# Mutating a nanobody against ribonuclease P protein

The target was the ribonuclease P protein component from an unclassified Demequina.

Target sequence: MRRGSRSGRKTMVVYVERTGDASSIAGFAVSRAVGVAVVRNRVKRRLRAIAAELLPTLPAGTHLVVRALPPAAGSSYETLRRDLRDAASSALRKASL

Starting nanobody, numbered sequentially: QVQLVESGGGSVQAGGSLRLSCVASGDTSSTYIMGWFRQAPGKEREGVAALNLLLGLTYYADSVKGRFTVSLDNAKNTVYLQMNSLKPEDTALYYCAAGKINFNENRNTEKVDYWGQGTQVTVSA

Backbone model:
Amino acid sequence: MRRGSRSGRKTMVVYVERTGDASSIAGFAVSRAVGVAVVRNRVKRRLRAIAAELLPTLPAGTHLVVRALPPAAGSSYETLRRDLRDAASSALRKASL
Amino acid sequence: QVQLVESGGGSVQAGGSLRLSCVASGDTSSTYIMGWFRQAPGKEREGVAALNLLLGLTYYADSVKGRFTVSLDNAKNTVYLQMNSLKPEDTALYYCAAGKINFNENRNTEKVDYWGQGTQVTVSA
Repeated sequence: MRRGSRSGRKTMVVYVERTGDASSIAGFAVSRAVGVAVVRNRVKRRLRAIAAELLPTLPAGTHLVVRALPPAAGSSYETLRRDLRDAASSALRKASL
Repeated sequence: QVQLVESGGGSVQAGGSLRLSCVASGDTSSTYIMGWFRQAPGKEREGVAALNLLLGLTYYADSVKGRFTVSLDNAKNTVYLQMNSLKPEDTALYYCAAGKINFNENRNTEKVDYWGQGTQVTVSA
């Protein structure tokens, strides 16, 4: 995990760092604690889709890292979406972004 | 198609306050950023403040930080600009703007999808 501002929710922890790069990027960490490969791949795909909605709206040079927690495996898409938006918003406020 | 209608402009003396309103109507499903630009006579349009509707984050030009506040009334589809401690240099035509891509970082009108007609703010010394 990269250093920076962070915020946690039931299904995930979101990390935010300003990099000075021209574009914003997102990364995802879904460990074996979340589930078997099929489950982890599904969680990762859903988180990637949610992040893709947010990235164009973020300040330039924002590095967003999403670490899934075990509850993410059983959570609905809308719960993941809410948690990601809420955690990202909180982390961005802490980073003064 | 989105329509943006501004209101709340007017004349005020330096040190005074005004609140601008921007009502959005039409298909707003892809409008993720709303904000305010202003244009003084003979100047280019410049970004003033913006709100990320997905994350609730706000952005301000350095010249207005601490004096202006942008906010949302989600039930009314309305974005406000509260302008306090107004200065003569704030005199401009103020435009509501909306889009899906962050236009506050670049201060770049090319990222704006929809514009309002503008509301005049005049601050006398």

All structures and effects on binding were computed, and none was measured.

## Design 1

Here the nanobody mutations Leu57→Pro and Asn102→Thr were examined, and predicted binding was greatly diminished. Leu57 in CDR2 had rested against target Leu92 and Arg93, while Asn102 in CDR3 had hydrogen-bonded to the target backbone from Pro56 to Leu58. The mutant could not be placed reliably, perhaps because proline distorted CDR2. The starting nanobody remained the reference.

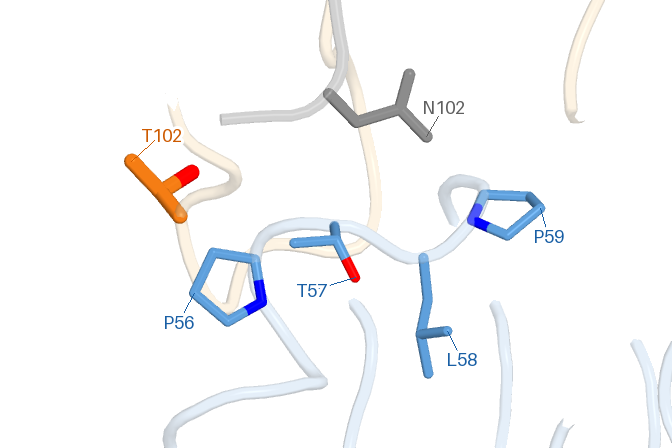
Asn102→Thr is laid onto the reference pose, with the old side chain gray, the new one orange and target Pro56 to Pro59 blue. In every panel, a dashed line is a polar contact in that particular model; the text follows the consensus of the predictions, so the two can differ.

## Design 2

With Tyr32→Arg and Asn52→His in place, predicted binding fell sharply. Both original residues had met target Thr57, with Asn52 hydrogen-bonding to its backbone and side chain. Histidine may not reproduce that geometry, but no dependable complex emerged, and either mutation could have been responsible.

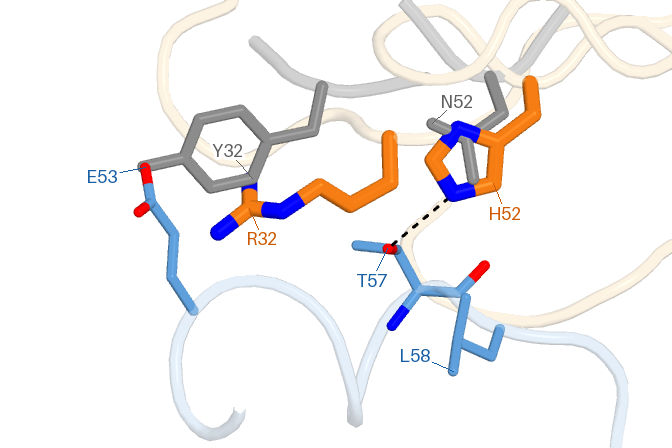
Asn52→His and Tyr32→Arg are shown with target Glu53, Thr57 and Leu58.

## Design 3

In the model, Asn102→Asp appeared to leave the nanobody worse at binding. The asparagine had hydrogen-bonded to the backbone of target Thr57 and Leu58, and the mutant's placement was uncertain. An aspartate side chain cannot donate hydrogen bonds, which may have mattered in this particular background.

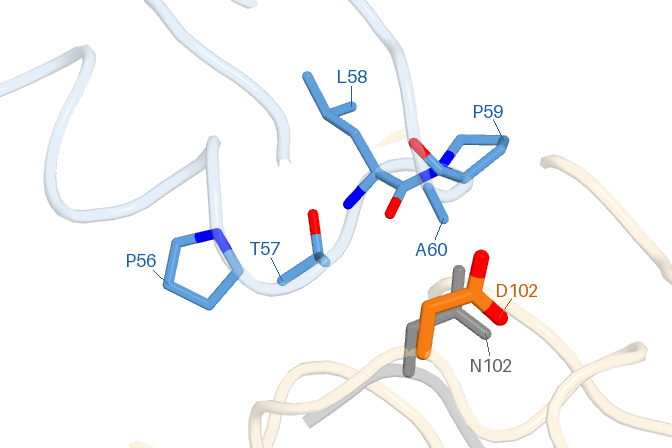
Asn102→Asp is shown with target Pro56 to Ala60.

## Design 4

Leu55→Lys and Ile101→Arg were examined together, and modelled binding was much diminished. Leu55 had lain against target Leu54, Arg85 and Ser89, whereas Ile101 had only grazed target Pro56. No convincing pose remained. Putting a charge into the leucine's close-packed site is a plausible cause, though it was not tested alone.

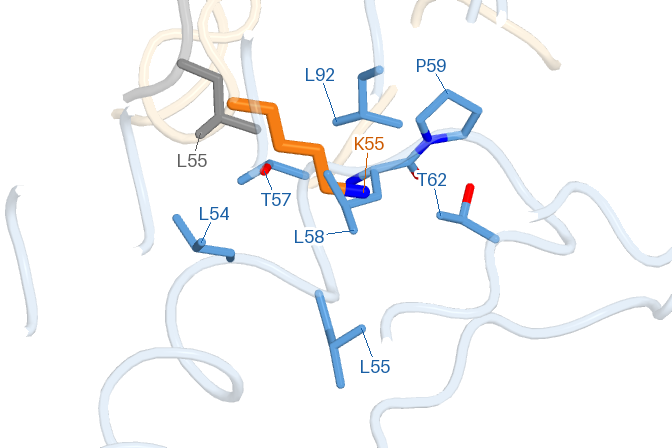
Leu55→Lys is laid onto the reference pose near target Leu54, Leu58 and Leu92.

## Design 5

With Asn102→Met and Asn106→Arg in place, predicted binding rose, and both were carried forward. Met102 gave up the hydrogen bonds to target Thr57 and Leu58 but still lay against them, and it kept the main-chain bond to target Pro56. Position 106 had no lasting contact before or after, while nanobody Tyr59 gained one with target Leu97. Nonpolar packing may have offset the lost bonds, but neither mutation can be credited alone.

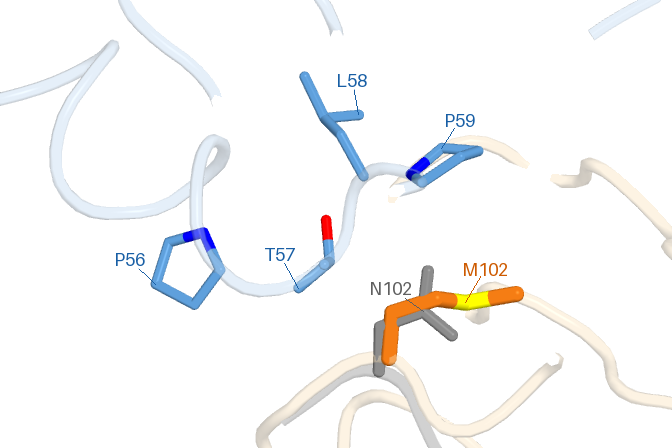
Asn102→Met is shown with target Pro56 to Pro59.

## Design 6

In the model, Leu55→Met and Tyr59→Leu appeared to leave the nanobody far worse at binding. Leu55 had sat against the target's helices and Tyr59 against target Pro59 and Leu97, but the mutant found no reliable placement. Both replacements are hydrophobic, suggesting that shape mattered at one or both sites.

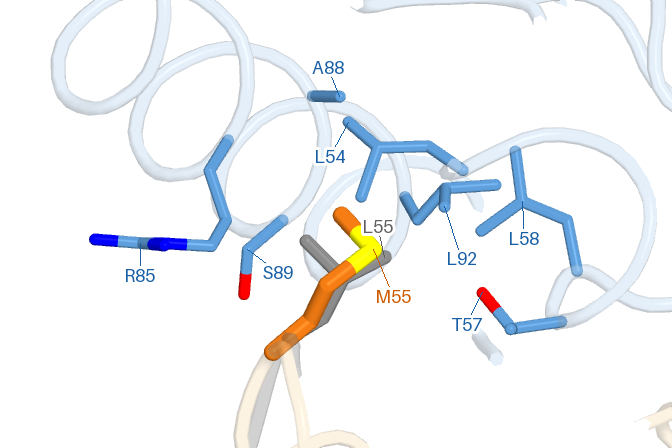
Leu55→Met is shown near target Leu54, Arg85 and Ser89.

## Design 7

Here Tyr32→Lys and Asn104→Ser were examined. Predicted binding was enhanced, and this became the reference. Lys32 kept the contact with target Thr57, Ser104 lost a faint one with target Pro59, and the backbone of nanobody Leu54 gained a hydrogen bond to target Arg85. Lysine might complement the nearby target Glu53, although no salt bridge was seen and the two mutations were never separated.

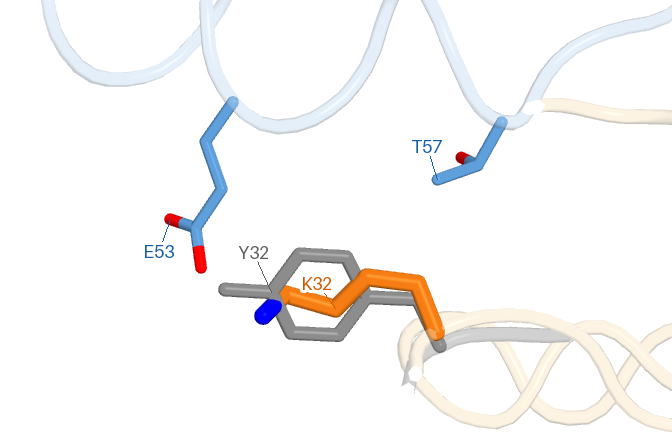
Tyr32→Lys is shown with target Glu53 and Thr57.

## Design 8

With Gly56→Lys and Tyr59→Leu in place, computed binding fell. The Lys56 backbone hydrogen-bonded to target Arg93, which glycine had only brushed in the reference, and Leu59 still reached target Pro59 and Leu97. However, nanobody Leu54 lost its bond to target Arg85. That loss, or the missing aromatic ring, may have outweighed the new bond.

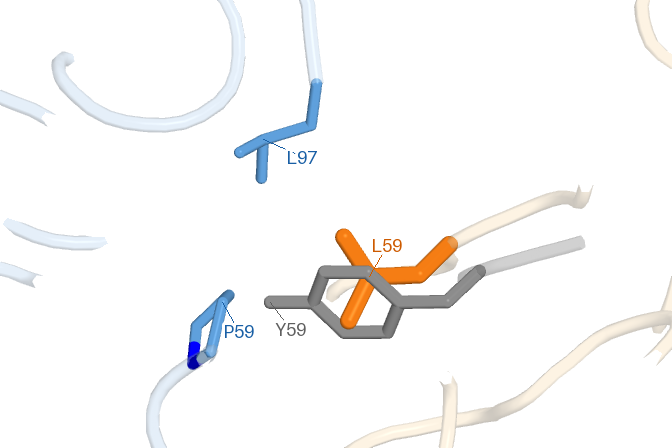
Tyr59→Leu is shown with target Pro59 and Leu97.

## Design 9

In the model, Thr58→Ile appeared to leave the nanobody no better or worse at binding, and it was not kept. Neither side chain engaged the target consistently, which probably explains the indifference.

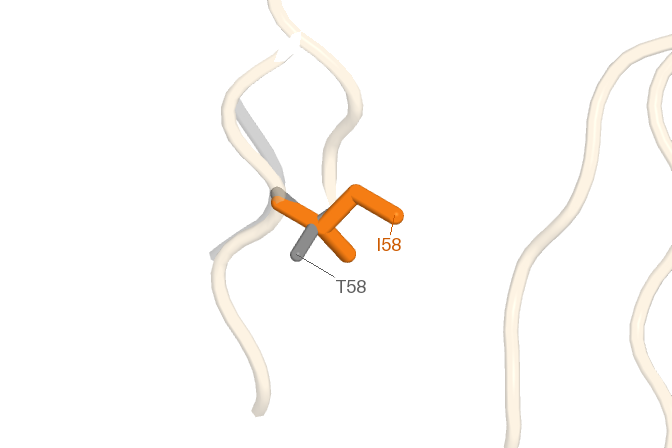
Thr58→Ile is shown with no target residue near enough to draw.

## Design 10

The reversion Met102→Asn was examined with Glu105→Leu, and predicted binding was diminished. Asn102 kept the main-chain bond to target Pro56 and the packing against Thr57 and Leu58, but lacked methionine's reach to target Pro59. Leu105 lost glutamate's light contacts with target Pro59 and Ala60. Thinner coverage of this loop may have cost more than nanobody Ile101 gained by settling against target Pro56.

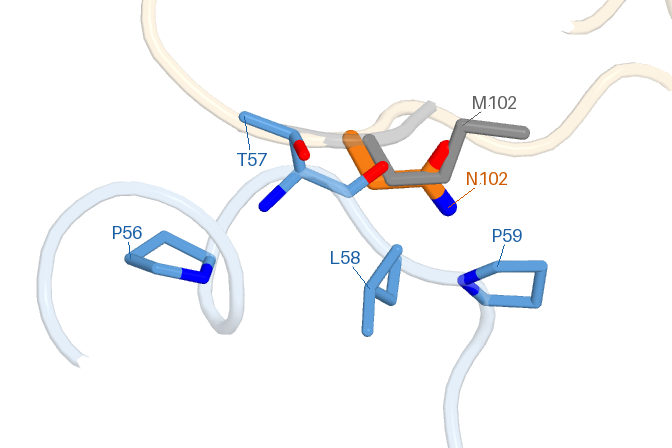
Met102→Asn is shown with target Pro56 to Pro59.

## Design 11

With Ile33→Thr in place, predicted binding fell steeply. This CDR1 isoleucine had pressed against target Thr57, and without it the complex was poorly defined. The smaller, more polar threonine presumably supplied too little nonpolar surface.

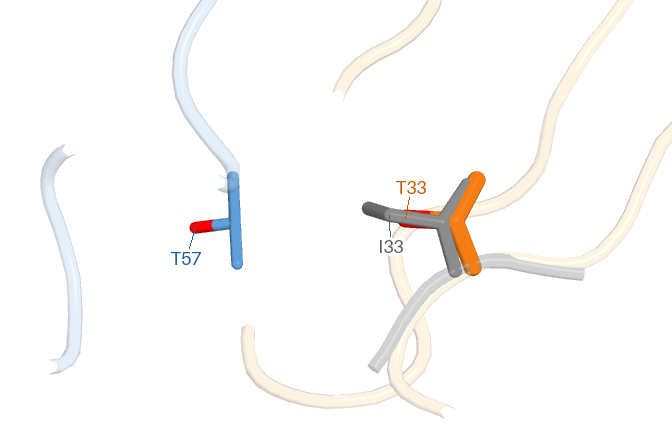
Ile33→Thr is shown with target Thr57.

## Design 12

In the model, Tyr59→Leu alone appeared to leave the nanobody far worse at binding. Tyrosine had spanned target Pro59 and Leu97, whereas leucine reached only Pro59. Leucine had retained both contacts in design 8, which also fared worse, so the broad ring or its hydroxyl probably offered more than reach.

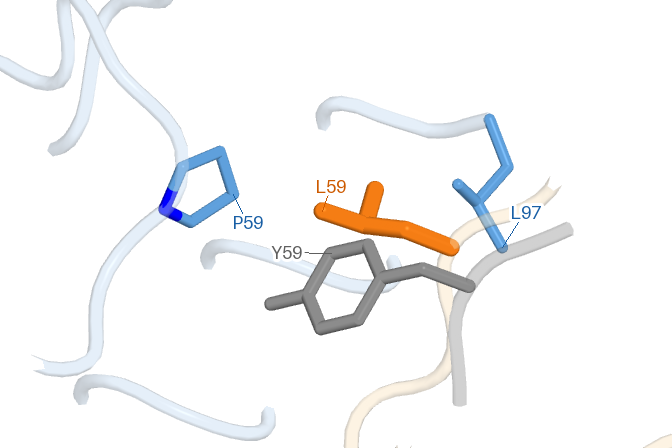
Tyr59→Leu is shown beside target Pro59 and Leu97.

## Design 13

Here Leu57→Ser and Lys100→Arg were examined, and modelled binding was diminished. Leucine had leaned on target Leu92 and Arg93, but serine scarcely reached Leu92. Position 100 stayed at the fringe of target Pro56 and Thr57, making lost packing at nanobody position 57 the likelier cause.

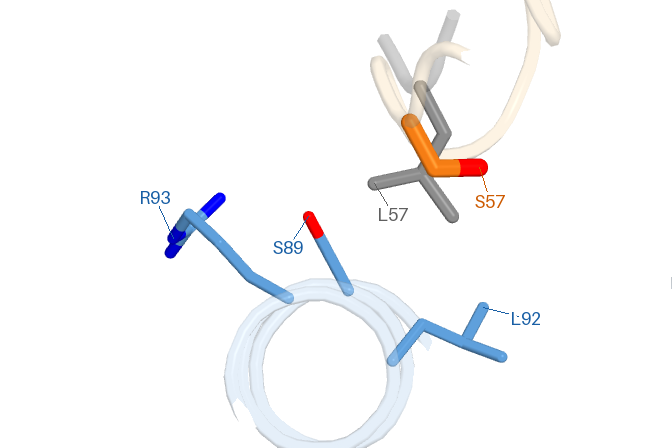
Leu57→Ser is shown with target Ser89, Leu92 and Arg93.

## Design 14

With Lys32→Arg and Ile33→Val in place, predicted binding fell. Both positions still touched target Thr57, so the contacts did not explain the decline. Valine's smaller size would fit the result with threonine, but arginine could also have contributed.

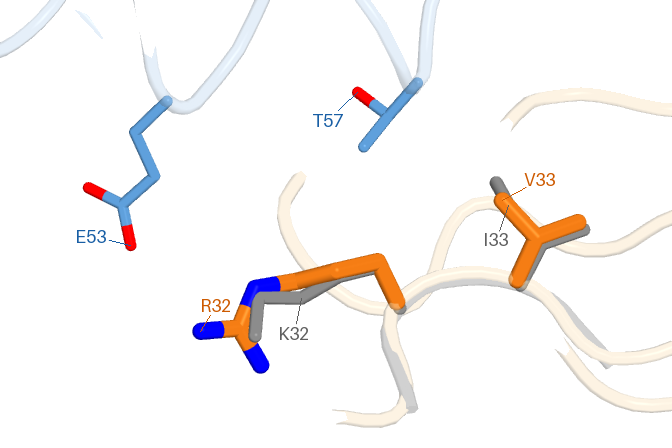
Lys32→Arg and Ile33→Val are shown with target Glu53 and Thr57.

## Design 15

In the model, Leu57→Asn appeared to leave the nanobody better at binding, and it joined the reference. Asparagine stayed against target Leu92, let go of Arg93 and hydrogen-bonded to both the backbone and side chain of target Ser89. Nanobody Leu55 meanwhile stopped packing against that serine. The amide seemingly combined polar groups that leucine lacks with a reach that serine had lacked in design 13.

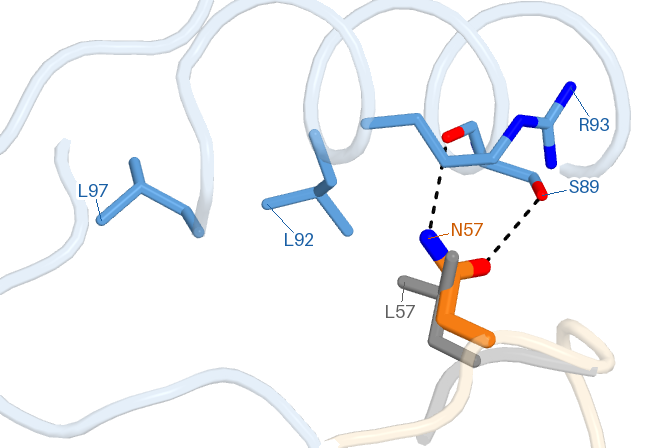
Leu57→Asn is shown with target Ser89, Leu92, Arg93 and Leu97.

## Design 16

Met102→Asp and Asn108→Asp were examined together. Predicted binding was enhanced, and both were kept. Asp102 preserved the main-chain bond to target Pro56 and the packing against target Thr57 and Leu58, while nanobody Ile101 gained contact with Pro56. Position 108 made no persistent contact in either form.

The contacts hardly explain the contrast with design 3, where aspartate at 102 had been unfavorable. The intervening mutations may have changed its setting, or Asp108 may have supplied the gain indirectly.

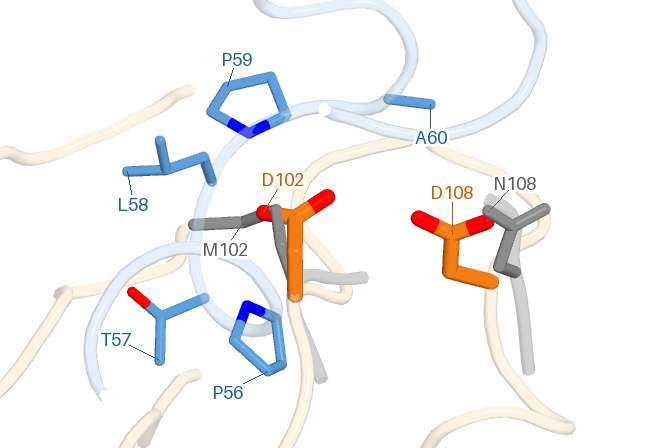
Met102→Asp and Asn108→Asp are shown with target Pro56 to Ala60.

## Design 17

With Leu55→Thr and Ile101→Tyr in place, predicted binding fell sharply. Leu55 had fitted against target Leu54 and Arg85, and Ile101 against target Pro56. The mutant had no trustworthy pose; threonine may have underfilled one site, or tyrosine crowded the other.

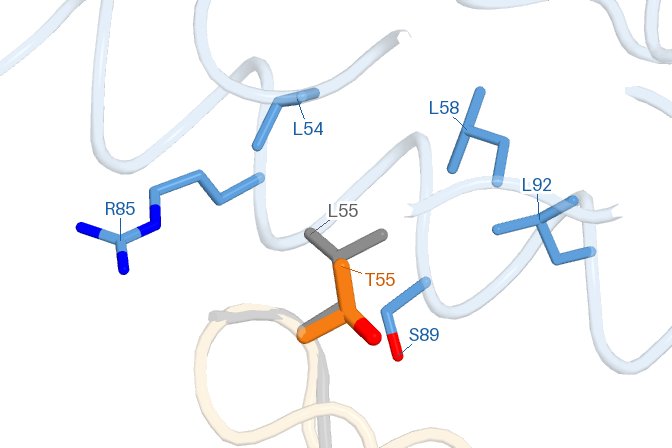
Leu55→Thr is laid onto the reference pose near target Leu54, Arg85 and Ser89.

## What the predictions favored

Design 16 was the best overall, with far better predicted binding than the start. It carried Tyr32→Lys, Leu57→Asn, Asn102→Asp, Asn104→Ser, Asn106→Arg and Asn108→Asp.

Final sequence: QVQLVESGGGSVQAGGSLRLSCVASGDTSSTKIMGWFRQAPGKEREGVAALNLLLGNTYYADSVKGRFTVSLDNAKNTVYLQMNSLKPEDTALYYCAAGKIDFSERRDTEKVDYWGQGTQVTVSA

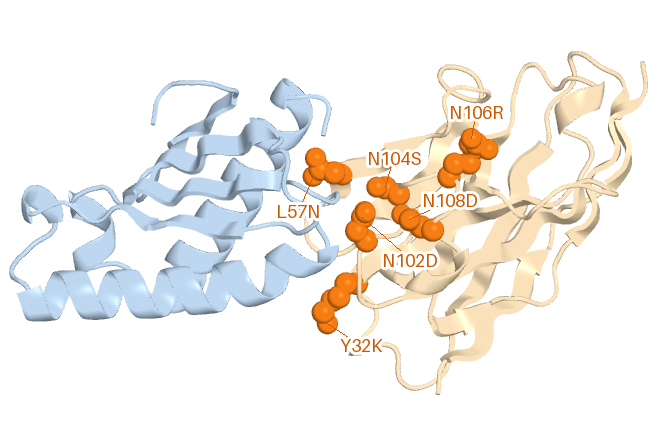
The final complex is shown with the target pale blue, the nanobody pale orange and the side chains that differ from the start as orange spheres.

The predictions favored surrounding target Thr57 with the nanobody's Lys32, a full-sized hydrophobic Ile33 and the hydrogen-bonding amide of Asn52. Along the target's helices, they favored nanobody Leu54 and Leu55 for packing, with Asn57 bonding to target Ser89. Nanobody position 59 was best left as tyrosine, which in the final model covered target Pro59 and Leu97 and hydrogen-bonded to the latter's backbone.

In CDR3, Ile101 and the main chain of residue 102 held target Pro56. Asparagine, methionine and aspartate could each support that main-chain bond, and the preference among them seemed to depend on the surrounding sequence.

The clearest things to avoid in the nanobody were threonine at 33 and leucine at 59, each predicted to be very costly alone. Replacing Leu55, or introducing histidine at 52, arginine at 32, or proline or serine at 57, was also disfavored, though only ever tested alongside a second mutation.